Engineer: The binder covers a patch of Dromaiocalcin-1-like where helices, strands and loops meet, mixing aromatic and aliphatic side chains with basic ones.

The target sequence is: MGPATFLGLCLLGCLVLHPTLPGAEATKCPRGWLSFGGHCYGYFGQGLSWRKAEAWCQATRGGHLASLHSPEEHRALATFIAQRPRREDEDDSVWIGLHRRRQSWLWADGSPRRYWAWEGDDGPGPGPVGQPCAALEDSAGFMAWEGESCVERKPFVCKYAA

The starting design, a helical minibinder of 91 residues, is: MHSRRRREELEELFEELIELLEDDDEKFKLIIQMIRFMRENKESYGNEVAKAVKELASEFSPEEKEAFIKFLAFFFKEDEEEFIKIILKAQ

Predicted structure:
Amino acid sequence: MGPATFLGLCLLGCLVLHPTLPGAEATKCPRGWLSFGGHCYGYFGQGLSWRKAEAWCQATRGGHLASLHSPEEHRALATFIAQRPRREDEDDSVWIGLHRRRQSWLWADGSPRRYWAWEGDDGPGPGPVGQPCAALEDSAGFMAWEGESCVERKPFVCKYAA
Amino acid sequence: MHSRRRREELEELFEELIELLEDDDEKFKLIIQMIRFMRENKESYGNEVAKAVKELASEFSPEEKEAFIKFLAFFFKEDEEEFIKIILKAQ
Repeated sequence: MGPATFLGLCLLGCLVLHPTLPGAEATKCPRGWLSFGGHCYGYFGQGLSWRKAEAWCQATRGGHLASLHSPEEHRALATFIAQRPRREDEDDSVWIGLHRRRQSWLWADGSPRRYWAWEGDDGPGPGPVGQPCAALEDSAGFMAWEGESCVERKPFVCKYAA
Repeated sequence: MHSRRRREELEELFEELIELLEDDDEKFKLIIQMIRFMRENKESYGNEVAKAVKELASEFSPEEKEAFIKFLAFFFKEDEEEFIKIILKAQ
């Protein structure tokens, strides 16, 4: 029962009177991962192709490359990514779970698309030959999506339910 | 402070493993299969897991096995010697 315990009790009292965002107080995410909206997000700085990155997310914790559904979620993730250490040769964009199959852009986790953040005068163009994939653009502070060749090796973010 | 060191260590082990594999797609698939098998069978670590580890470990060099074992032990928070026993049985 240290001083931090008393401070925690004060914050708990405020939470009872003014309910806060879910998951902020009872996070179950690994240390150093982002906790937002009942989900956990992990950043991996070693580059993998989109398909390998998705396989990694699924295998390690049953998650997927991150989906984004609101400006608030996007901003939280972009801020989290920007705080990660940069490698001198990896100031590239960061894979998210959006990819094109046939003529549709789909989230790898199967969730519906309700939010769009393409950069520039884009819409989801056809991209490179094959199955275009989407990444968060470093030059835009990770607040914009850009279509990239799915075979490019990039850092990536996994998302799973807390 | 300690949780930051633990987080950085996992990232370093991940990077070491991926670098050792280079662009070997078959070894990457084997690592993914192993992680999936261990996650799906963590309650038992029975003969099925040991057999899968034996089959996968035969494809790795000694250096790759060491990196792989360190990553798995840290990622799954398991006793490293227990993983070593599993790998040795795969010989």

How do they fit together?

Analyst: Binder helix 1 runs past the target's R31, F44, Q46 and L48. Helix 2 follows the target from K52 to R61, and helix 4 reaches target W56, T60 and R61. All structures and binding outcomes here are predicted, not measured. Each variant is compared with the baseline, meaning the best design so far.

Engineer: Can I order I32K without worrying about losing binding?

Analyst: No, predicted binding drops sharply. In binder helix 2, I32 rests against the target's W56 and A59, and with lysine there is no reliable bound arrangement. Pressing a charge against those nonpolar side chains probably costs too much lost hydration. The starting design remains the baseline.

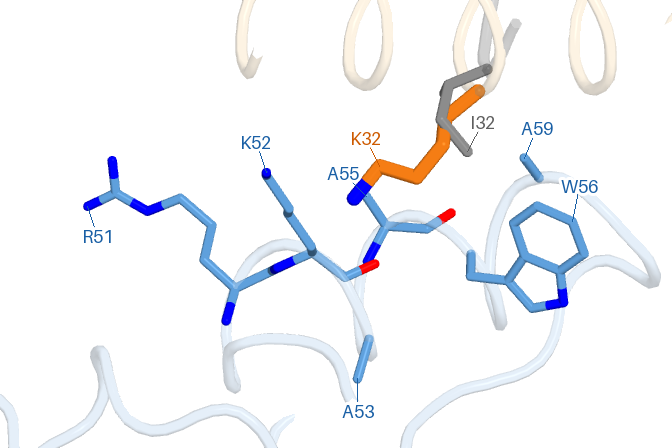
I32K is overlaid on the earlier pose, with the old side chain gray, the new one orange and target residues, including K52, A55, W56 and A59, blue. These views use one predicted model apiece and draw its polar contacts as dashes; some don't hold up in repeat predictions, and the text doesn't count them.

Engineer: Does F71M disrupt the binder's association with the target?

Analyst: Yes, association is predicted to suffer. F71, in binder helix 4, leans on target W56, and the methionine variant cannot be placed with confidence. Methionine is still hydrophobic, but a flexible chain may meet tryptophan less well than a rigid ring does here. F71 stays.

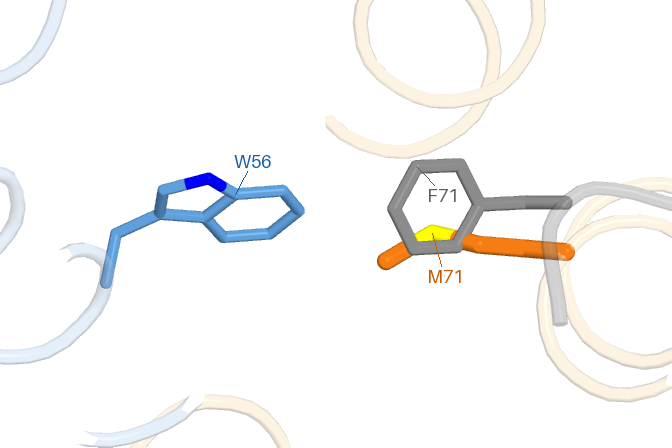
F71M is overlaid on the earlier pose beside target W56.

Engineer: What does I31M do to binding?

Analyst: It strengthens predicted binding. I31 in binder helix 2 only grazes target W56, whereas methionine settles against it, plausibly because its unbranched chain reaches farther. The binder also shifts: its E22 gains a salt bridge to target R153, while its F28 leaves W56. I31M joins the baseline.

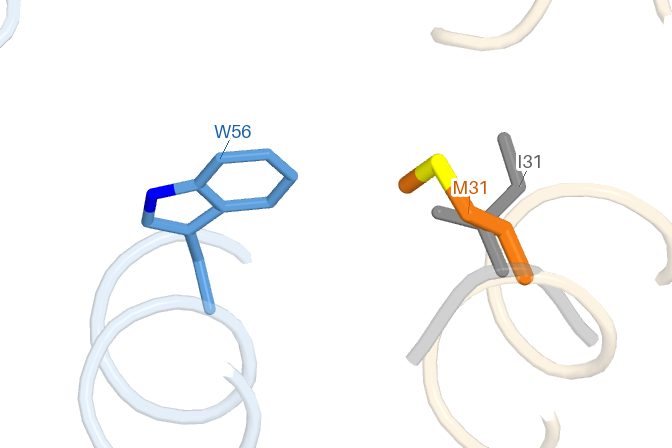
I31M is shown beside target W56, with the old binder laid onto the new pose.

Engineer: Would the binder bind better or worse after D25S?

Analyst: Much worse, by the prediction. D25 in binder helix 2 forms a salt bridge with target K52. Serine is short and neutral, and the variant has no dependable pose, which suggests that the charge pair helps locate this helix. D25 is kept.

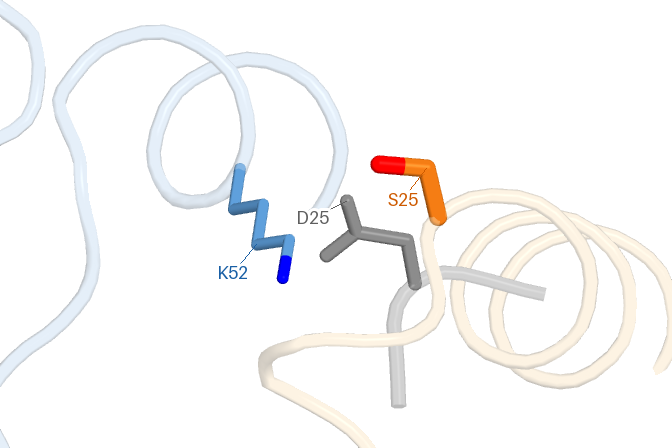
D25S is shown with target K52.

Engineer: Can I order F28D and expect to keep binding?

Analyst: No, expect a steep loss. F28 in binder helix 2 lies against target L48 and K52, and no convincing complex emerges with aspartate. An acid near lysine may look attractive, but the ring probably covers the leucine and the lysine's hydrocarbon stem, which aspartate cannot do. The baseline stands.

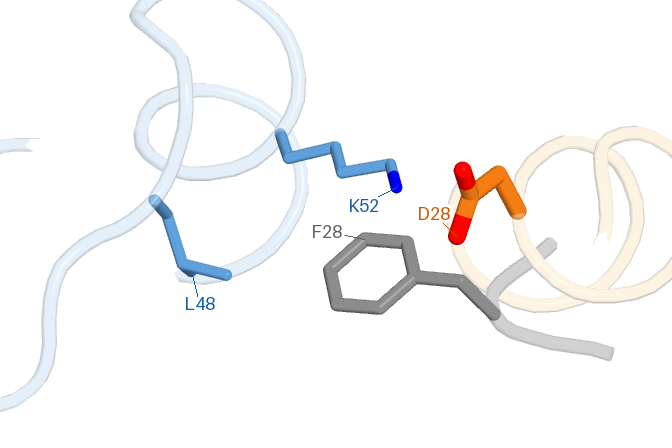
F28D is overlaid on the earlier pose with target L48 and K52.

Engineer: Does I35K disrupt association?

Analyst: Yes, severely in the model. I35 in binder helix 2 sits against target A59 and T60, whose methyl groups suit a compact hydrophobic partner. With lysine the binder has no trustworthy placement, probably because a charge is again forced into a close nonpolar contact. I35 stays.

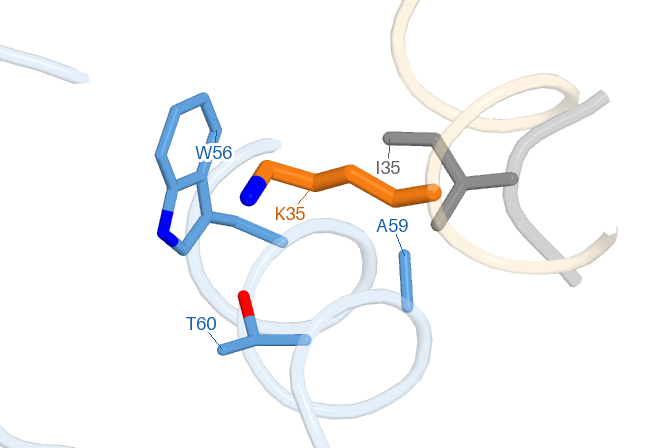
I35K is shown with target W56, A59 and T60.

Engineer: What does F76I do to binding?

Analyst: It weakens predicted binding. Neither residue at this position in binder helix 4 touches the target consistently in this comparison. The pose moves, and binder R7 gains a hydrogen bond to the backbone of target R31, so the contacts don't explain the loss. F76 is retained.

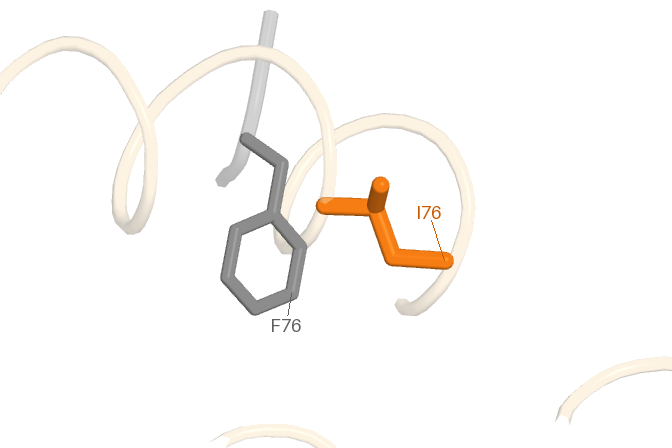
F76I is shown with the old binder laid onto the new pose and no target residue close enough to draw.

Engineer: Would binding be better or worse after K54L?

Analyst: Neither, it is predicted to be similar. Position 54 is in binder helix 3, where neither lysine nor leucine keeps a contact with the target. That may be why losing the charge matters little, although the pose changes. The swap is not carried forward.

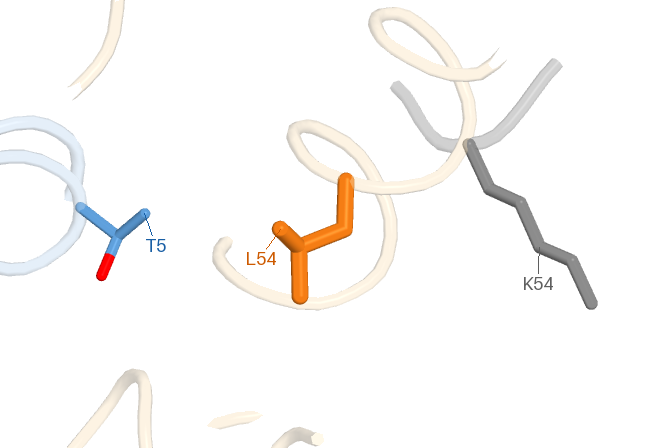
K54L is shown with target T5, the old binder laid onto the new pose.

Engineer: Can I order F68L without risking binding?

Analyst: Yes, binding is expected to improve. Neither phenylalanine nor leucine at this site in binder helix 4 has a lasting target contact, so there is no direct explanation. The binder does reposition, and a smaller side chain might change how its helices settle together. The baseline now carries I31M and F68L.

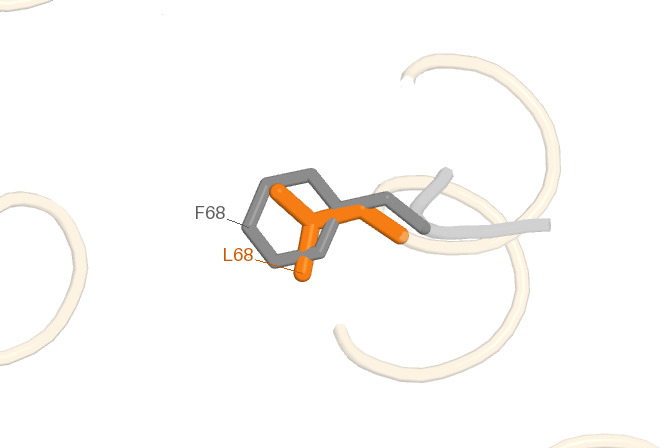
F68L is shown with no target residue near enough to draw.

Engineer: Does I18L disrupt the association?

Analyst: Yes, the predicted loss is large. In binder helix 1, both isoleucine and leucine touch target Q46 and L48. Elsewhere, binder R39 loses its hydrogen bond to the backbone of target A59. Moving the side chain's branch point may disturb the wider fit, though the contacts hardly explain so large a drop. I18 stays.

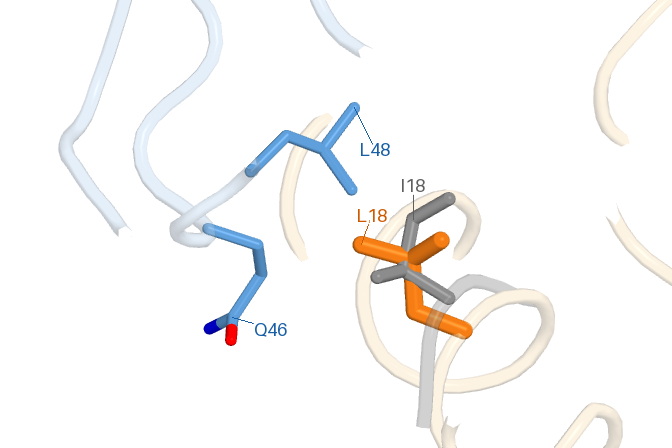
I18L is shown with target Q46 and L48, the old binder laid onto the new pose.

Engineer: What does F75S do to binding?

Analyst: It weakens binding in the model. F75 in binder helix 4 nestles among target W33, F44, T60 and R61, with a backbone hydrogen bond to R61. Serine holds none of these, the binder shifts, and its F76 loses the contact it now has with target T60. Serine appears too small to fill the space, so F75 remains.

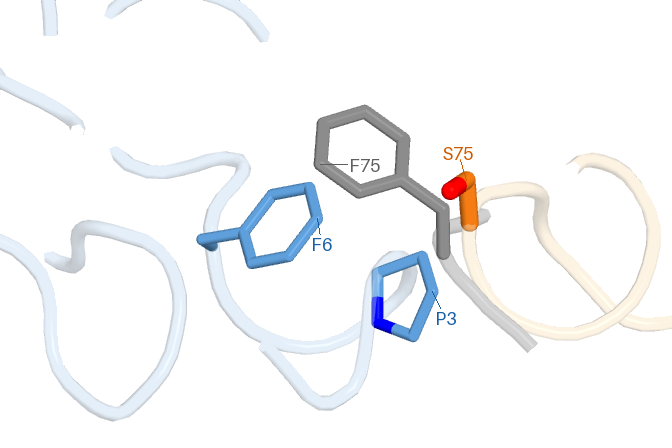
F75S is shown with target P3 and F6, the old binder laid onto the new pose.

Engineer: Would the binder do better or worse with F75D?

Analyst: Worse, the prediction says. Aspartate makes a salt bridge with target R61 but gives up the ring's packing, and binder F76 again parts from target T60. The charge pair apparently cannot repay the loss of a broad nonpolar contact. The baseline is unchanged.

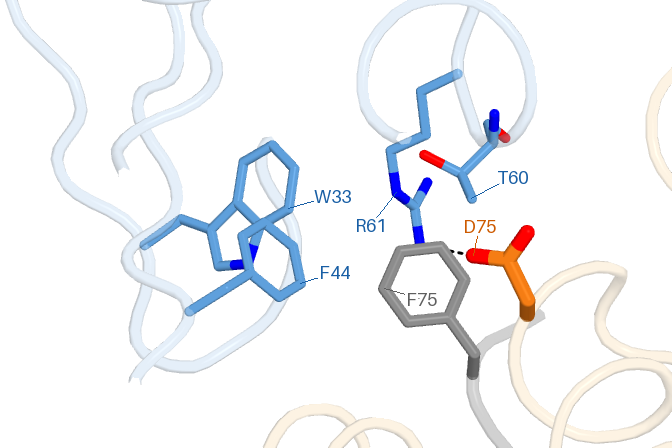
F75D is shown with target W33, F44, T60 and R61.

Engineer: Can I order M31I without losing binding?

Analyst: No, binding is predicted to drop. Restoring isoleucine leaves only a glancing touch on target W56. As the pose shifts, binder F14 gains target L48 and binder F28 regains W56. However, binder L17 leaves W56, and binder E22 loses both a backbone hydrogen bond with target K52 and its salt bridge to target R153. This supports the idea that methionine's reach matters, and M31 stays.

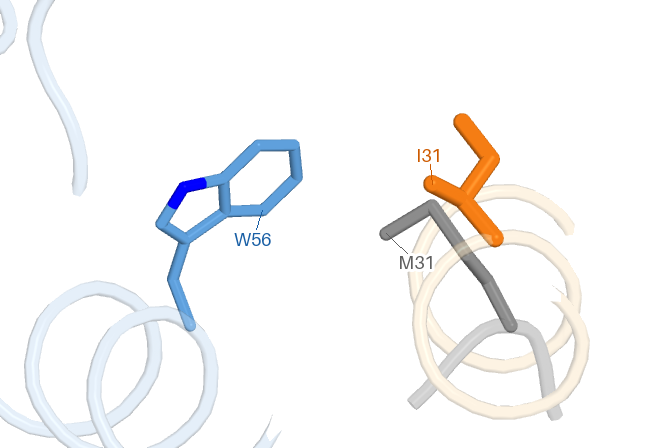
M31I is shown with target W56.

Engineer: Does D25E disrupt association?

Analyst: No, predicted association is about the same. Glutamate keeps the salt bridge to target K52 despite its extra length. Set beside the serine result, this suggests that negative charge matters more here than exact reach. With no clear gain, the baseline keeps D25.

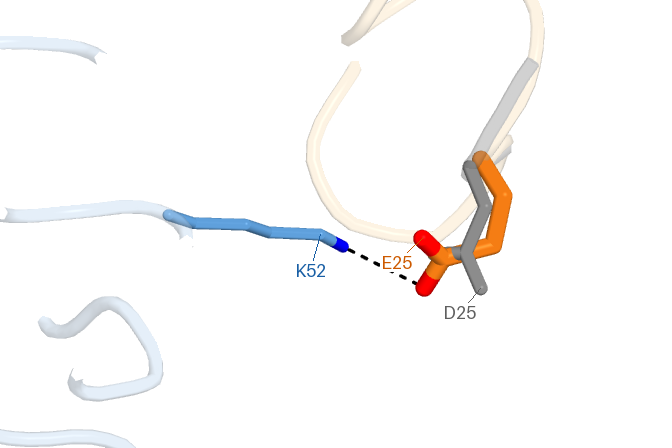
D25E is shown with target K52.

Engineer: What does F28Y do to binding?

Analyst: It lowers predicted binding. Tyrosine still lies against target L48 and K52 and adds a hydrogen bond to the K52 backbone. But the binder moves, its L17 comes off target W56, and its F75 loses the backbone hydrogen bond to target R61. Accommodating the hydroxyl may cost more elsewhere than it earns locally. F28 is kept.

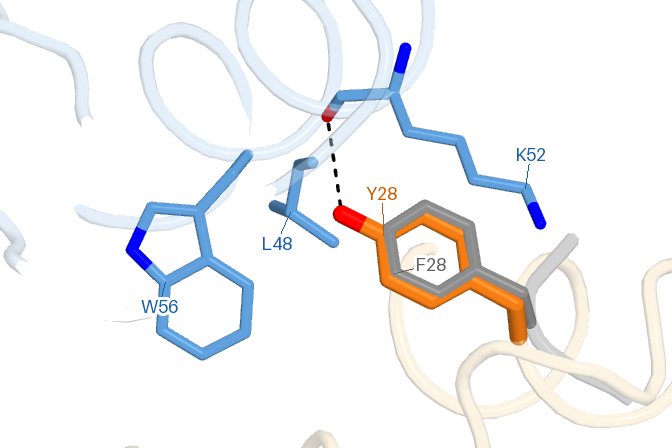
F28Y is shown with target L48, K52 and W56.

Engineer: Would the binder bind better or worse after R39F?

Analyst: Far worse, as modelled. R39 in binder helix 2 hydrogen-bonds to the backbone of target A59 and T60 and lies along T60 and R61. The phenylalanine variant finds no credible pose. Arginine can donate hydrogen bonds to exposed carbonyls at a helix end, and the ring's inability to do so is a likely cause. R39 stays.

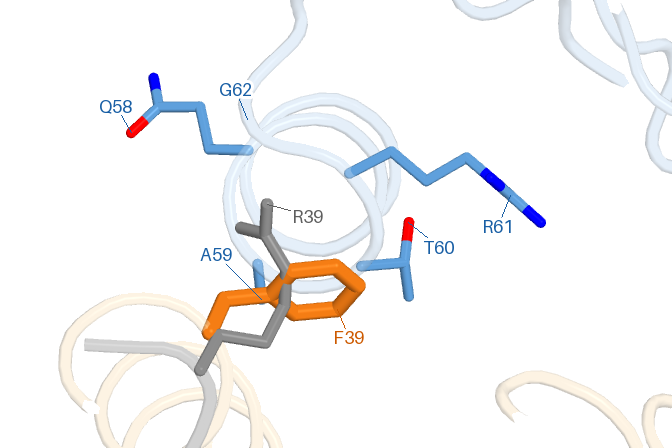
R39F is overlaid on the earlier pose with target Q58, A59, T60, R61 and G62.

Engineer: Can I order R6Y without worrying about binding?

Analyst: Yes, predicted binding improves. R6 in binder helix 1 has no stable target contact, while tyrosine rests on target R31. Binder M1 gains a backbone hydrogen bond to R31, and binder R7 settles against target G32 and F80, away from the like charge of target R84. An aromatic ring plausibly suits this arginine-rich area better than another positive charge. R6Y enters the baseline.

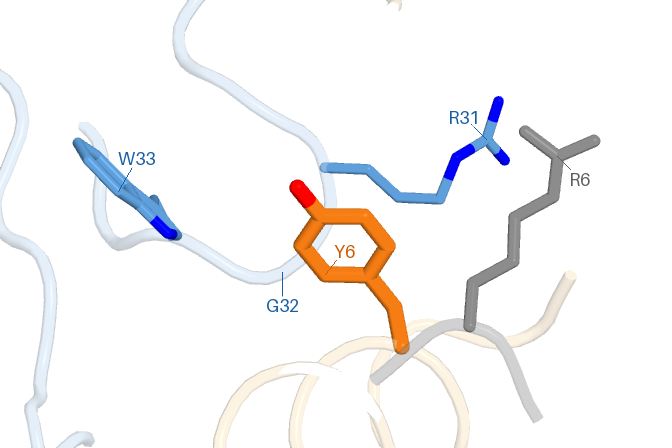
R6Y is shown with target R31, G32 and W33.

Engineer: On this baseline, does I18L disrupt association?

Analyst: Yes, predicted association weakens. Leucine again keeps the contacts with target Q46 and L48, but now binder L17 loses target W56 and binder E22 loses its backbone hydrogen bond with target K52. Both leucine variants shed contacts elsewhere, hinting that isoleucine's shape helps seat the binder. I18 is retained.

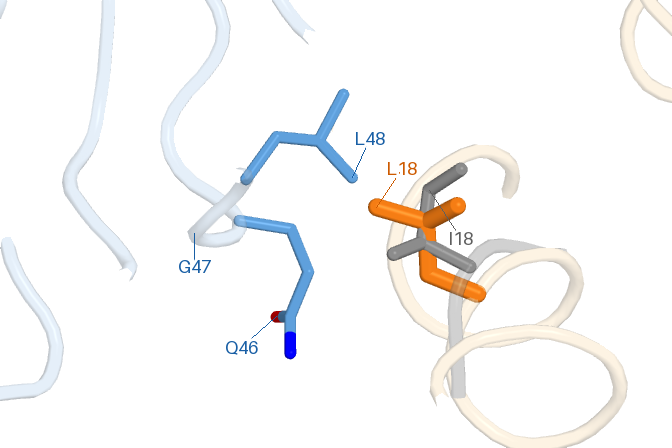
I18L is shown with target Q46, G47 and L48.

Engineer: Which design comes out best overall?

Analyst: The one carrying R6Y, I31M and F68L. It is predicted to bind far better than the start, and its interface is modelled with confidence.

Its sequence is: MHSRRYREELEELFEELIELLEDDDEKFKLMIQMIRFMRENKESYGNEVAKAVKELASEFSPEEKEALIKFLAFFFKEDEEEFIKIILKAQ

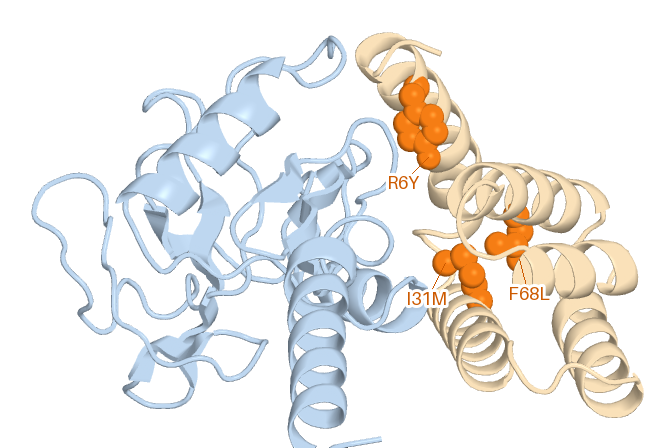
The whole final complex is shown with the target pale blue, the binder pale orange and the side chains that differ from the start as orange spheres.

Engineer: So what does this target want from a binder?

Analyst: The predictions favor a closely fitted hydrophobic center. Binder M31, I32 and F71 gather around target W56, with methionine preferred to isoleucine at 31 and a ring preferred to methionine at 71. Binder I35 covers target A59 and T60, binder I18 and F28 meet target L48, and binder F75 supplies a broad ring beside target W33 and F44. Binder F14 and L17 also touch W56, though no swap tests them.

Around that center, they favor an acid at binder position 25 for target K52, arginine at 39 for the target backbone near A59, and tyrosine at 6 against target R31. Binder E22, D23, E78 and D79 pair with target arginines in the final model, but their individual worth is untested. Leucine at binder position 68 and phenylalanine at 76 are also preferred, for less clear reasons, although F76 ends up against target T60 and R61.

The predictions argue against lysine at binder positions 32 and 35, trading the rings at 28 and 75 for small polar side chains, and removing the charge at 25 or the hydrogen-bond donors at 39. Even conservative swaps such as I18L and F28Y call for care, because they can keep their local contacts while others are lost across the interface.